Design review of a minibinder against a bacterial capsule polysaccharide biosynthesis protein

The binder covers a surface made mostly of loops and parts of helices, where prolines, methionines and aromatic side chains lie among charges of both signs. This surface belongs to a bacterial capsule polysaccharide biosynthesis protein, of which the sequence here may be a single domain.

Target sequence: MTAVVAHDAGGAEILSSLLRRQGNGWRAHHLLVLEGPARCIFERKLGTVDSADLGSAVDRASSVLCGTGWQSVLEVQAIALARQQRKQSVAFLDHWVNYRERFQRNGKLDLPDEIRVGDAFAFERARAAFPQLPVTQVENPYFLDLQEQFAMQQPAAGRREELNFLYVCEPVREHALKQYGDERHWGYTEEDALRYFLDNVRVFGRPVGRILIRPHPAEQPCKYDAIAREYELPVSFSEGRELAAEIVDSDWLAGCNSMAMVMGLLAGRQVACCIPPGGPQCVLPQPEIRSLQAMVAGAAR

Starting binder sequence: RRRRTRDLDGFVDDLYLEYIFFYSAKPNEDGLFILEASIESLERNFDPDNPRVVEALEFFQDERDAFLENNR

Computed backbone of the complex, before any changes:
């Protein structure tokens, strides 16, 4: 029996997908301890679930598998209780930053016996953060589920002459203004980035079939209409339909720092970061994300 | 001027994707901006009596309130 412990959404998505991927047999081998947002996430993935209290679950289990969290002590308490009972604990790290801090409470560091991560970038970061612990890389179960969902939506299509683009937008100026008092704090605006993409769309090397602009949920739908009219390009605007459907209909996903760009990579699409000169580096760690600046520089040679 | 109908499910999916990034990295002021913008956008763009909208609002409001409590 393994006690599976989750509170925060990142760990809950990973662990619920891990169990879902085992098929219906997981119930015979796992006890769940779910708090905060984890309960609804597990129910969405697995159907009706029963959550035990932490003490009862660890007592009945031979080992603990937990996520990590920022909003609760639950995961750290599970690690500590497993140690007290001389049982193995494994923590699955989500995301790519701030690893050691997840195991600190009131100045005390409570490390699991093993760290598990979902990709090679996370593996290198975790090895650096936890040099004394075993770190195991597996395929991220949450990302595997997403990849399968994308694959189910893929049309059986041959190679196309023209490129379809999905451009995902972010409210850069509003965030910069609110947090730093300067709309241009980051050295660019979302309008600068979109213009940079549209000005340079030819560097992608094939004719443009469609450019679908997807405004951020916080943005007005008409925000980019005037910019689009400046160009003789086949631009259209998303109505905010299912993101996965719009991604699979595209050859390239373009943006700046949106997590939708990671979804594009999971869907097997090409992804470009369109932060223009004067802006910062892309915050996303995936090396498959192409830099539009680098592509423009390469074309000028 | 063009009117565009917003699909609630796609809209909520986009907001949830950003929320996952916020909590996975570490909650901070940038993430609070995203949560508050998400709440305001749901309220502004959809019928507040729609059960699906109520569910989404309650989720993001609970997470915002948890962030604020943990950063007192």
């Amino acid at each position: 029996m393994t006690a599976v412990v989750a509170h925060d959404a990142g760990g809950a998505e990973i662990l619920s997908s891990l169990l879902r991927r085992q098929g219906n047999g997981w119930r015979a081998h796992h006890l769940l301890v779910l708090e905060g947002p984890a309960r609804c996430i597990f129910e969405r993935k697995l159907g009706t679930v029963d959550s035990a209290d932490l003490g009862s679950a660890v007592d009945r289990a031979s080992s603990v598998l937990c996520g990590t969290g920022w909003q609760s002590v639950l995961e750290v308490q599970a690690i500590a209780l497993a140690r007290q009972q001389r049982k193995q604990s494994v923590a699955f790290l989500d995301h790519w930053v701030n690893y050691r801090e997840r195991f600190q409470r009131n100045g005390k560091l409570d490390l699991p016996d093993e760290i598990r991560v979902g990709d090679a970038f996370a593996f290198e970061r975790a090895r650096a953060a936890f040099p004394q612990l075993p770190v195991t890389q597996v395929e991220n179960p949450y990302f595997l589920d997403l990849q399968e969902q994308f694959a189910m939506q893929q049309p059986a299509a041959g190679r196309r002459e023209e490129l379809n683009f999905l451009y995902v937008c972010e409210p850069v100026r509003e965030h910069a203004l609110k947090q730093y008092g300067d709309e241009r704090h980051w050295g660019y605006t979302e309008e600068d980035a979109l213009r940079y993409f549209l000005d340079n769309v030819r560097v992608f090397g094939r004719p443009v079939g469609r450019i679908l602009i997807r405004p951020h949920p916080a943005e007005q739908p008409c925000k980019y209409d005037a910019i689009a009219r400046e160009y003789e390009l086949p631009v259209s605007f998303s109505e905010g339909r299912e993101l996965a459907a719009e991604i699979v209909d595209s050859d390239w996903l373009a943006g700046c720092n949106s997590m939708a760009m990671v979804m594009g990579l999971l869907a097997g699409r090409q992804v470009a970061c369109c932060i223009p000169p004067g802006g910062p580096q892309c915050v996303l760690p995936q090396p498959e994300i192409r830099s539009l600046q680098a592509m423009v520089a390469g074309a000028a040679r | 001027r063009r009117r565009r109908t917003r699909d609630l499910d796609g809209f909520v999916d986009d907001l949830y994707l950003e929320y996952i990034f916020f909590y996975s990295a570490k909650p901070n002021e940038d993430g609070l901006f995203i949560l508050e913008a998400s709440i305001e956008s749901l309220e502004r763009n959809f019928d507040p009596d729609n059960p699906r909208v109520v569910e989404a609002l309650e989720f993001f409001q609970d997470e915002r309130d948890a962030f604020l409590e943990n950063n007192r």

The binder has 72 residues, arranged as an opening loop and three helices. Every structure and outcome here reflects a prediction model's view of the interface, and none comes from an experiment. Each round makes one or two replacements in the working design, meaning the best binder so far, and is judged against it.

Round 1 makes Y23Q in the first helix, and the predicted verdict is that binding holds steady. Like the tyrosine, the glutamine rests against target Q71 and makes a backbone hydrogen bond to target W70. It also touches target D8 and bonds to the backbone of target A9, but these additions bring no clear benefit, and Y23 stays.

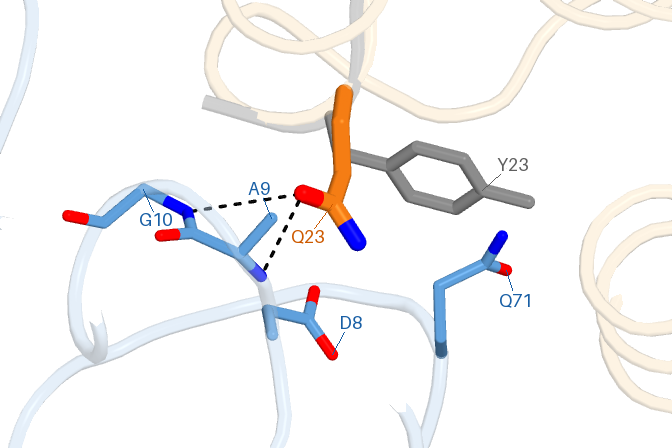
Y23Q is shown with the old side chain in gray, the new one in orange, and target D8, A9, G10 and Q71 in blue. The close-ups each come from a single predicted structure, whose polar contacts are dashed; only those that persist from model to model count as bonds in the text.

Round 2 combines D7R in the opening loop with A37D in the second helix, and predicted binding is better than that of the working design. R7 keeps the backbone hydrogen bond to target E239 and the contact with target R241, and now also lies against target G240. Nearby, binder R6, G10 and D13 gain hydrogen bonds to the backbones of target H216, G240 and L243, respectively.

Both new side chains approach a like charge, R7 near target R241 and D37 near target E174, whereas A37 had no stable contact. The added hydrogen bonds may outweigh that repulsion, though neither replacement can be credited alone. Both are carried forward.

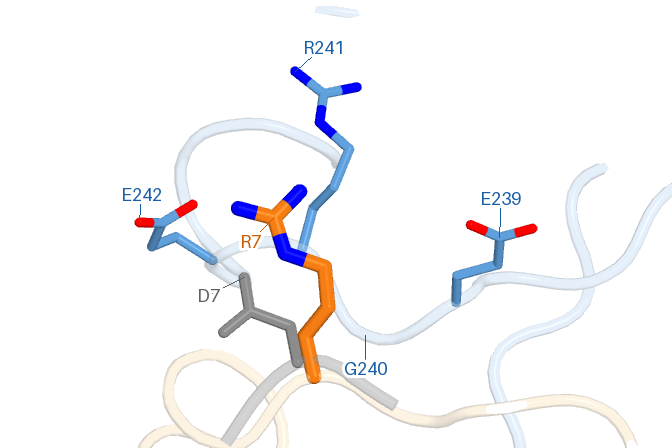
D7R is shown beside target E239, G240, R241 and E242.

Round 3 makes G31L in the second helix, with essentially no change in predicted binding. Neither glycine nor leucine holds a lasting contact with the target here. Elsewhere, binder Y23 gains a hydrogen bond to target D8 while binder G10 loses its bond to target G240. The working design keeps G31.

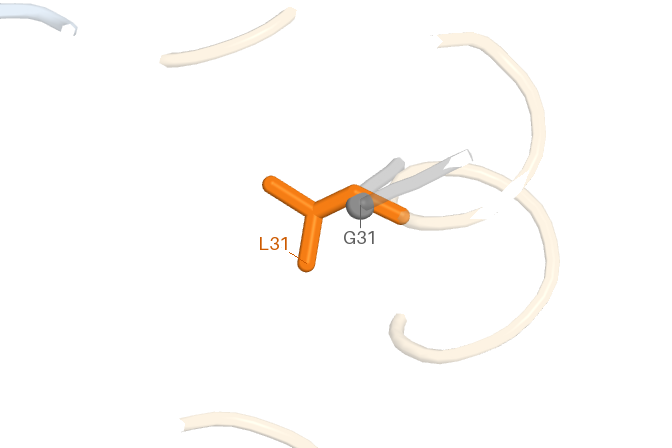
G31L is shown with no target residue near enough to draw.

Round 4 pairs Y19I with I20N in the first helix, and if both were made, binding would be expected to suffer badly. Both original residues lie against target A9. I19 has no stable contact, while N20 still touches A9 but loses the isoleucine's contact with target Y142. Binder Y16 also lets go of target E13, and binder D13 loses its bond to target L243. Shortening one side chain and making its neighbour polar plausibly loosens this stretch of helix, but the two effects cannot be separated. Neither replacement is kept.

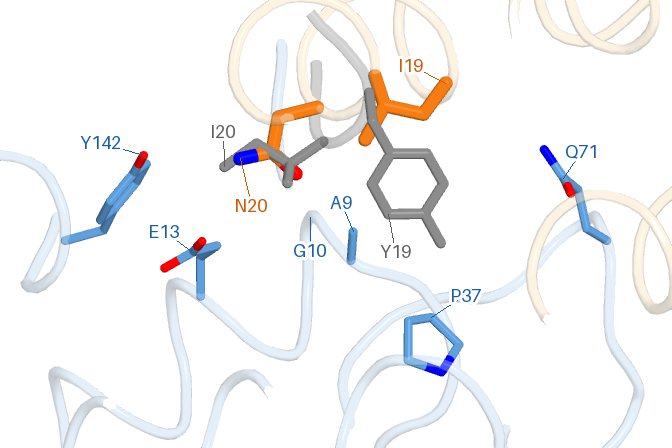
Y19I and I20N are shown with target A9, G10, E13, P37, Q71 and Y142.

Round 5 makes D30M in the second helix, and the variant, modelled with the target, appears to be a stronger binder. The aspartate's hydrogen bond to target Q179 gives way to methionine packing against target H175 and K178. A flexible nonpolar chain can fit along a histidine ring and the hydrocarbon part of a lysine, which may be worth more than an exposed hydrogen bond. The first helix gains too: F21 reaches target L284, F22 meets target H175, and the S24 backbone bonds to target W70. M30 joins the working design.

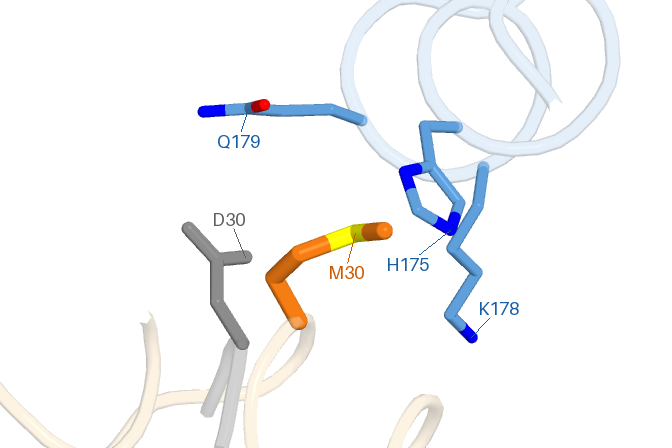
D30M is shown with target H175, K178 and Q179.

Round 6 turns to G10A in the first helix, which does not appreciably change predicted binding. The glycine backbone hydrogen bonds to target R214 and G240, whereas alanine only grazes that area. Binder R7 and D13 also lose their bonds to the target backbone. The methyl group may hinder close approach, but the contacts do not explain why these losses cost so little. G10 stays.

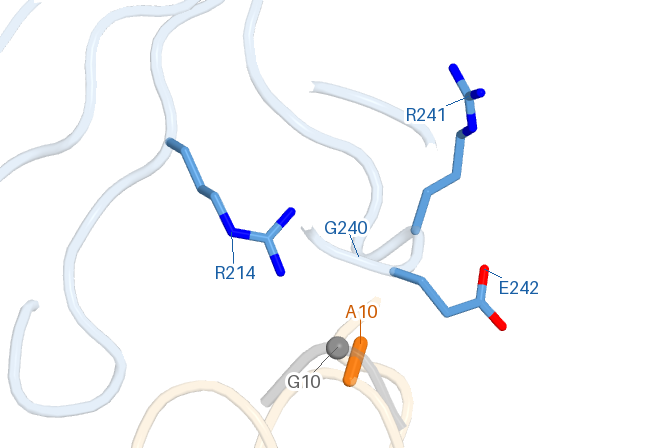
G10A is shown with target R214, G240, R241 and E242.

Round 7 combines A25F at the end of the first helix with N28P in the following loop, and the computed verdict is steady binding. F25 keeps alanine's contact with target H95 and adds target V283, but loses the backbone bond to target N98. P28 settles against target W70, where the asparagine had no stable contact, while binder S24 loses its backbone bond to that tryptophan. Gains and losses may cancel, and neither replacement is adopted.

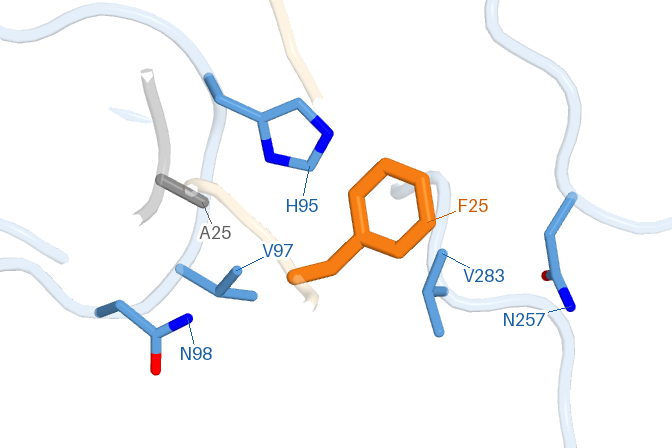
A25F is shown with the old binder laid onto the new pose, near target H95, V97, N98, N257 and V283.

Round 8 makes Y16E in the first helix, and predicted binding is worse than that of the working design. Tyrosine both hydrogen bonds to target E13 and lies against it. Glutamate forms a salt bridge with target R44 instead, and binder F21 and F22 lose their contacts with target L284 and H175. The new charge pair apparently cannot make up for a ring and a hydrogen bond donor beside an acidic residue. Y16 is retained.

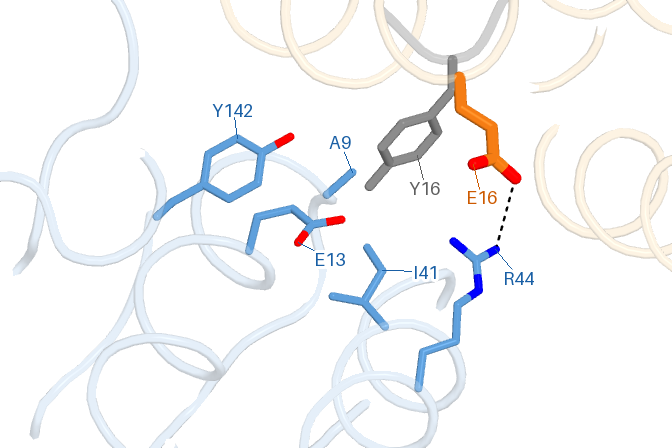
Y16E is shown with target A9, E13, I41, R44 and Y142.

Round 9 tries A25F alone, and the computed change in binding is negligible. This time the ring only brushes target W70, V97 and N98, giving up alanine's packing on target H95 and its backbone bond to N98. Taken with round 7, this suggests that a large side chain is tolerated but finds no consistent seat. A25 stays.

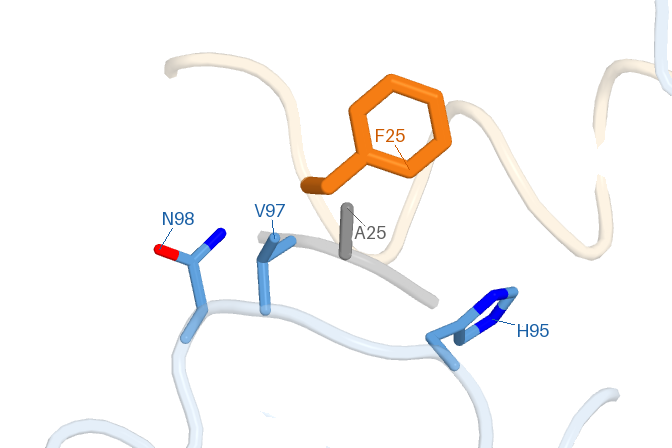
A25F is shown beside target H95, V97 and N98.

Round 10 joins I20L in the first helix with A66E in the third, a pair that would be expected to leave binding untouched. Leucine keeps the contact with target A9 and extends to target E13 and Y142. E66 hydrogen bonds to target H7, whereas the alanine merely skims target Q71. Position 20 seems to accept another nonpolar side chain, at least in this pairing, but the extra contacts bring no advantage and both replacements are dropped.

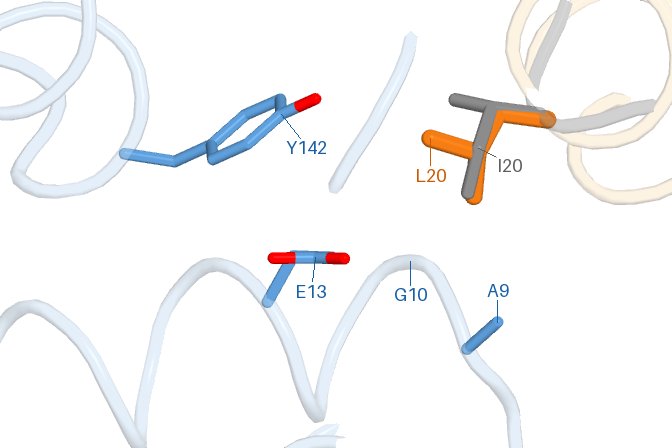
I20L is shown with target A9, G10, E13 and Y142.

Round 11 makes L15R in the first helix, and the modelled variant appears to be a weaker binder. Both side chains lie against target P217, so the local contact alone does not explain the decline. Farther away, binder Y19 loses target A9 and binder I34 loses target H175. A long charged chain may suit the nonpolar proline less well and shift how the binder sits. L15 stays.

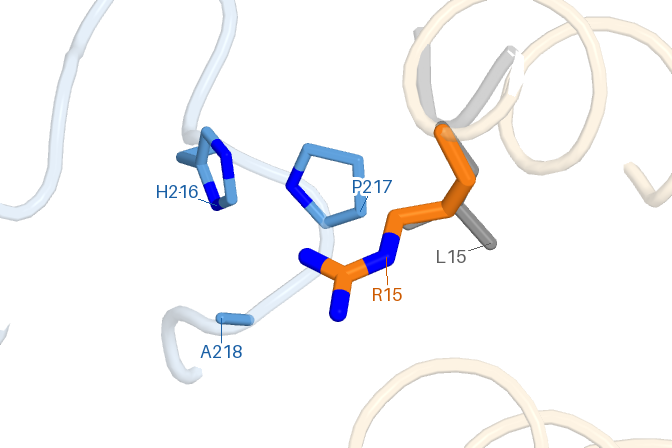
L15R is shown with target H216, P217 and A218.

Round 12 brings in T5H in the opening loop and F33W in the second helix, which together make no real difference to predicted binding. Position 5 stays at the fringe of target E239. Tryptophan keeps phenylalanine's contacts with target E174 and K178 and adds target H175, but binder I34 loses that same histidine, so the larger ring may simply redistribute the packing. Neither is carried forward.

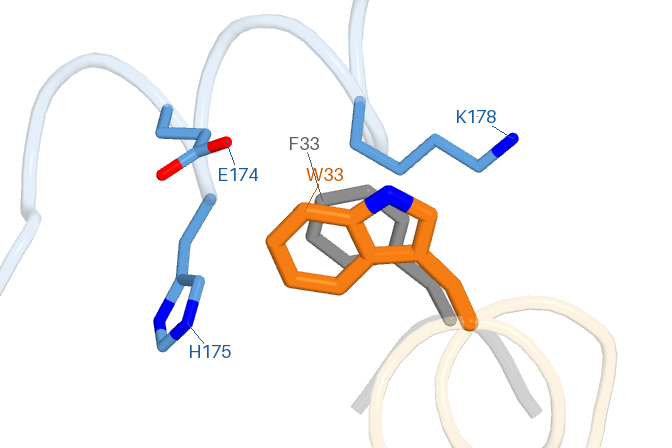
F33W is shown with target E174, H175 and K178.

Round 13 repeats G31L, now with M30 next door, and the predicted verdict is again steady binding. Unlike glycine, the leucine reaches target Q71 in this setting, but binder Y23 loses its hydrogen bond to that residue, and binder F21 and S24 lose some packing. This looks like an even exchange, and G31 remains.

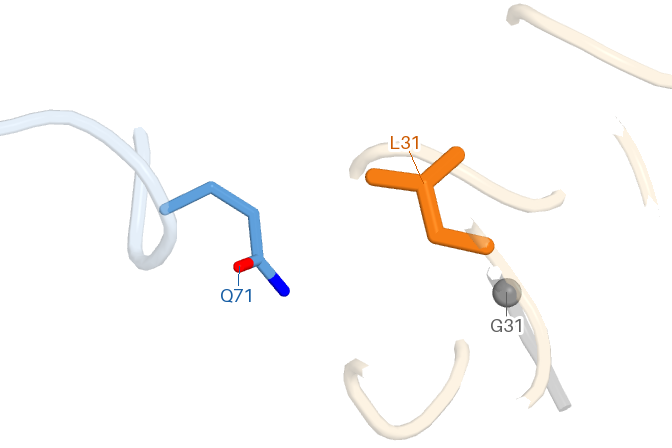
G31L is shown beside target Q71.

Round 14 makes E18D in the first helix, and computed binding is on par with that of the working design. The shorter acid still touches target H216 and hydrogen bonds to it, suggesting that the carboxylate matters more than its reach. Nearby contacts shift, with binder F21 moving from target L284 to F143 and binder S24 losing its bond to target D94. E18 is kept.

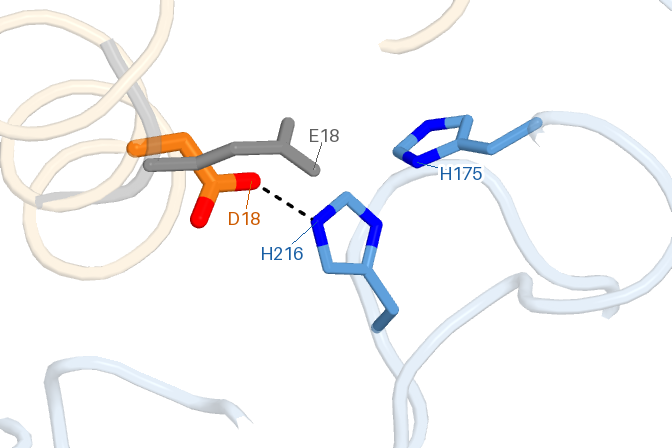
E18D is shown with target H175 and H216.

Round 15 combines R7N in the opening loop with Y23S in the first helix, with no meaningful change in predicted binding. Asparagine preserves arginine's backbone bond to target E239 and its packing on target G240 and R241, so those contacts do not need a positive charge. Serine gives up tyrosine's hold on target Q71 and only grazes target W70. Together with round 1, this suggests that the ring at position 23 is dispensable. The working design is unchanged.

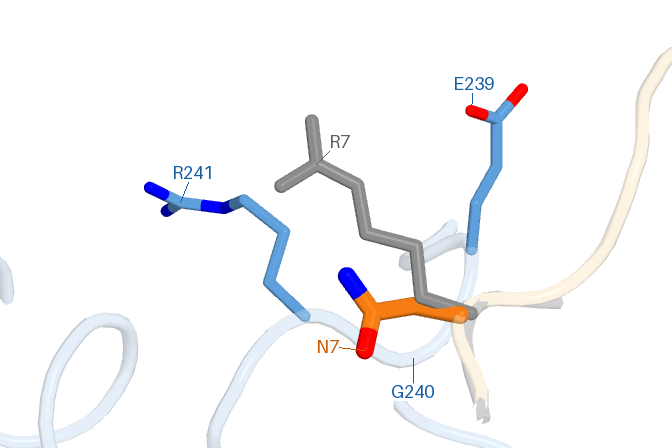
R7N is shown with target E239, G240 and R241.

Round 16 pairs L17V in the first helix with E63S in the third, and if both were made, binding is predicted to stay much the same. Leucine spans target M259, A260 and M263, while valine reaches only M259. Serine keeps little of glutamate's contact with target P37. Binder D14 and N70 gain packing on target R214 and S72, respectively, though it is unclear whether that offsets the losses. Neither replacement is kept.

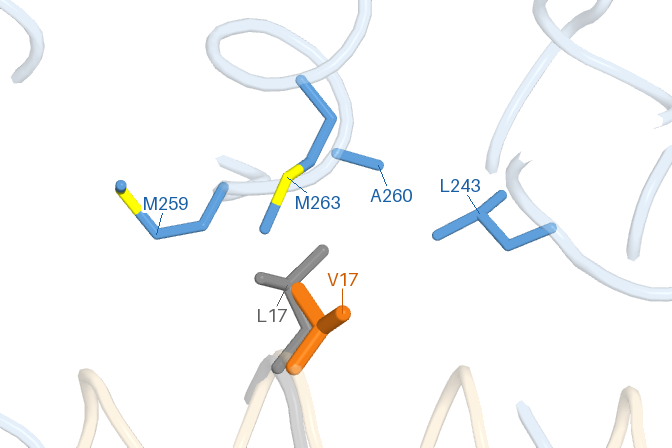
L17V is shown with target L243, M259, A260 and M263.

Round 17 makes D14R in the first helix, and the modelled variant appears to be a far weaker binder. Aspartate forms a salt bridge with target R214. Arginine keeps the contact with target P217 and finds a hydrogen bond to the backbone of target C169, but the salt bridge is gone. Putting a bulky positive side chain where an acid paired with the target's arginine is the likely cause. D14 stays.

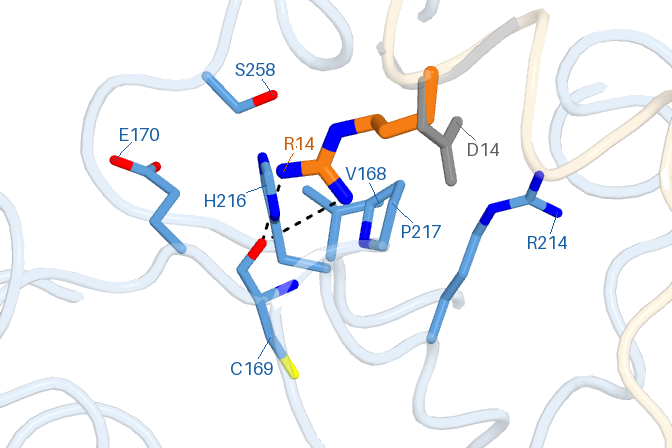
D14R is shown among target residues including C169, E170, R214, H216 and P217.

The best design overall is the one from round 5, carrying D7R, D30M and A37D. It is predicted to bind far better than the starting design, and its interface is modelled with confidence.

Final binder sequence: RRRRTRRLDGFVDDLYLEYIFFYSAKPNEMGLFILEDSIESLERNFDPDNPRVVEALEFFQDERDAFLENNR

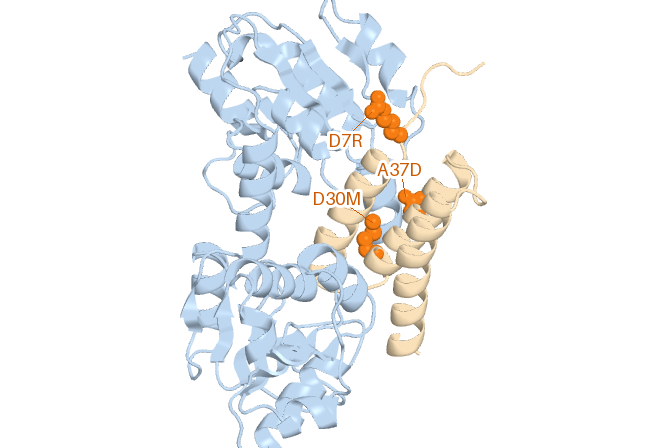
The whole final complex is shown with the target in pale blue, the binder in pale orange, and the side chains changed by D7R, D30M and A37D as orange spheres.

The predictions favor a binder anchored by its first helix, with an acid at position 14 facing target R214, a nonpolar leucine at 15 against target P217, and a tyrosine at 16 bonded to target E13. They also favor keeping the aromatic and aliphatic pair at 19 and 20 over target A9, and either acid serves at 18 beside target H216. In the second helix, methionine is preferred to aspartate at 30, against target H175 and K178. Binder R7 and D37 are favored as a pair, with the opening loop running along target E239 to R241, although arginine itself may not be essential.

The replacements to avoid, by these predictions, are arginine at binder position 14 or 15, glutamate at 16, and Y19I together with I20N. Binder positions 5, 10, 17, 23, 25, 28, 31, 33, 63 and 66 accept the replacements tried, several only tested in pairs, but offer no predicted gain even where contacts are added.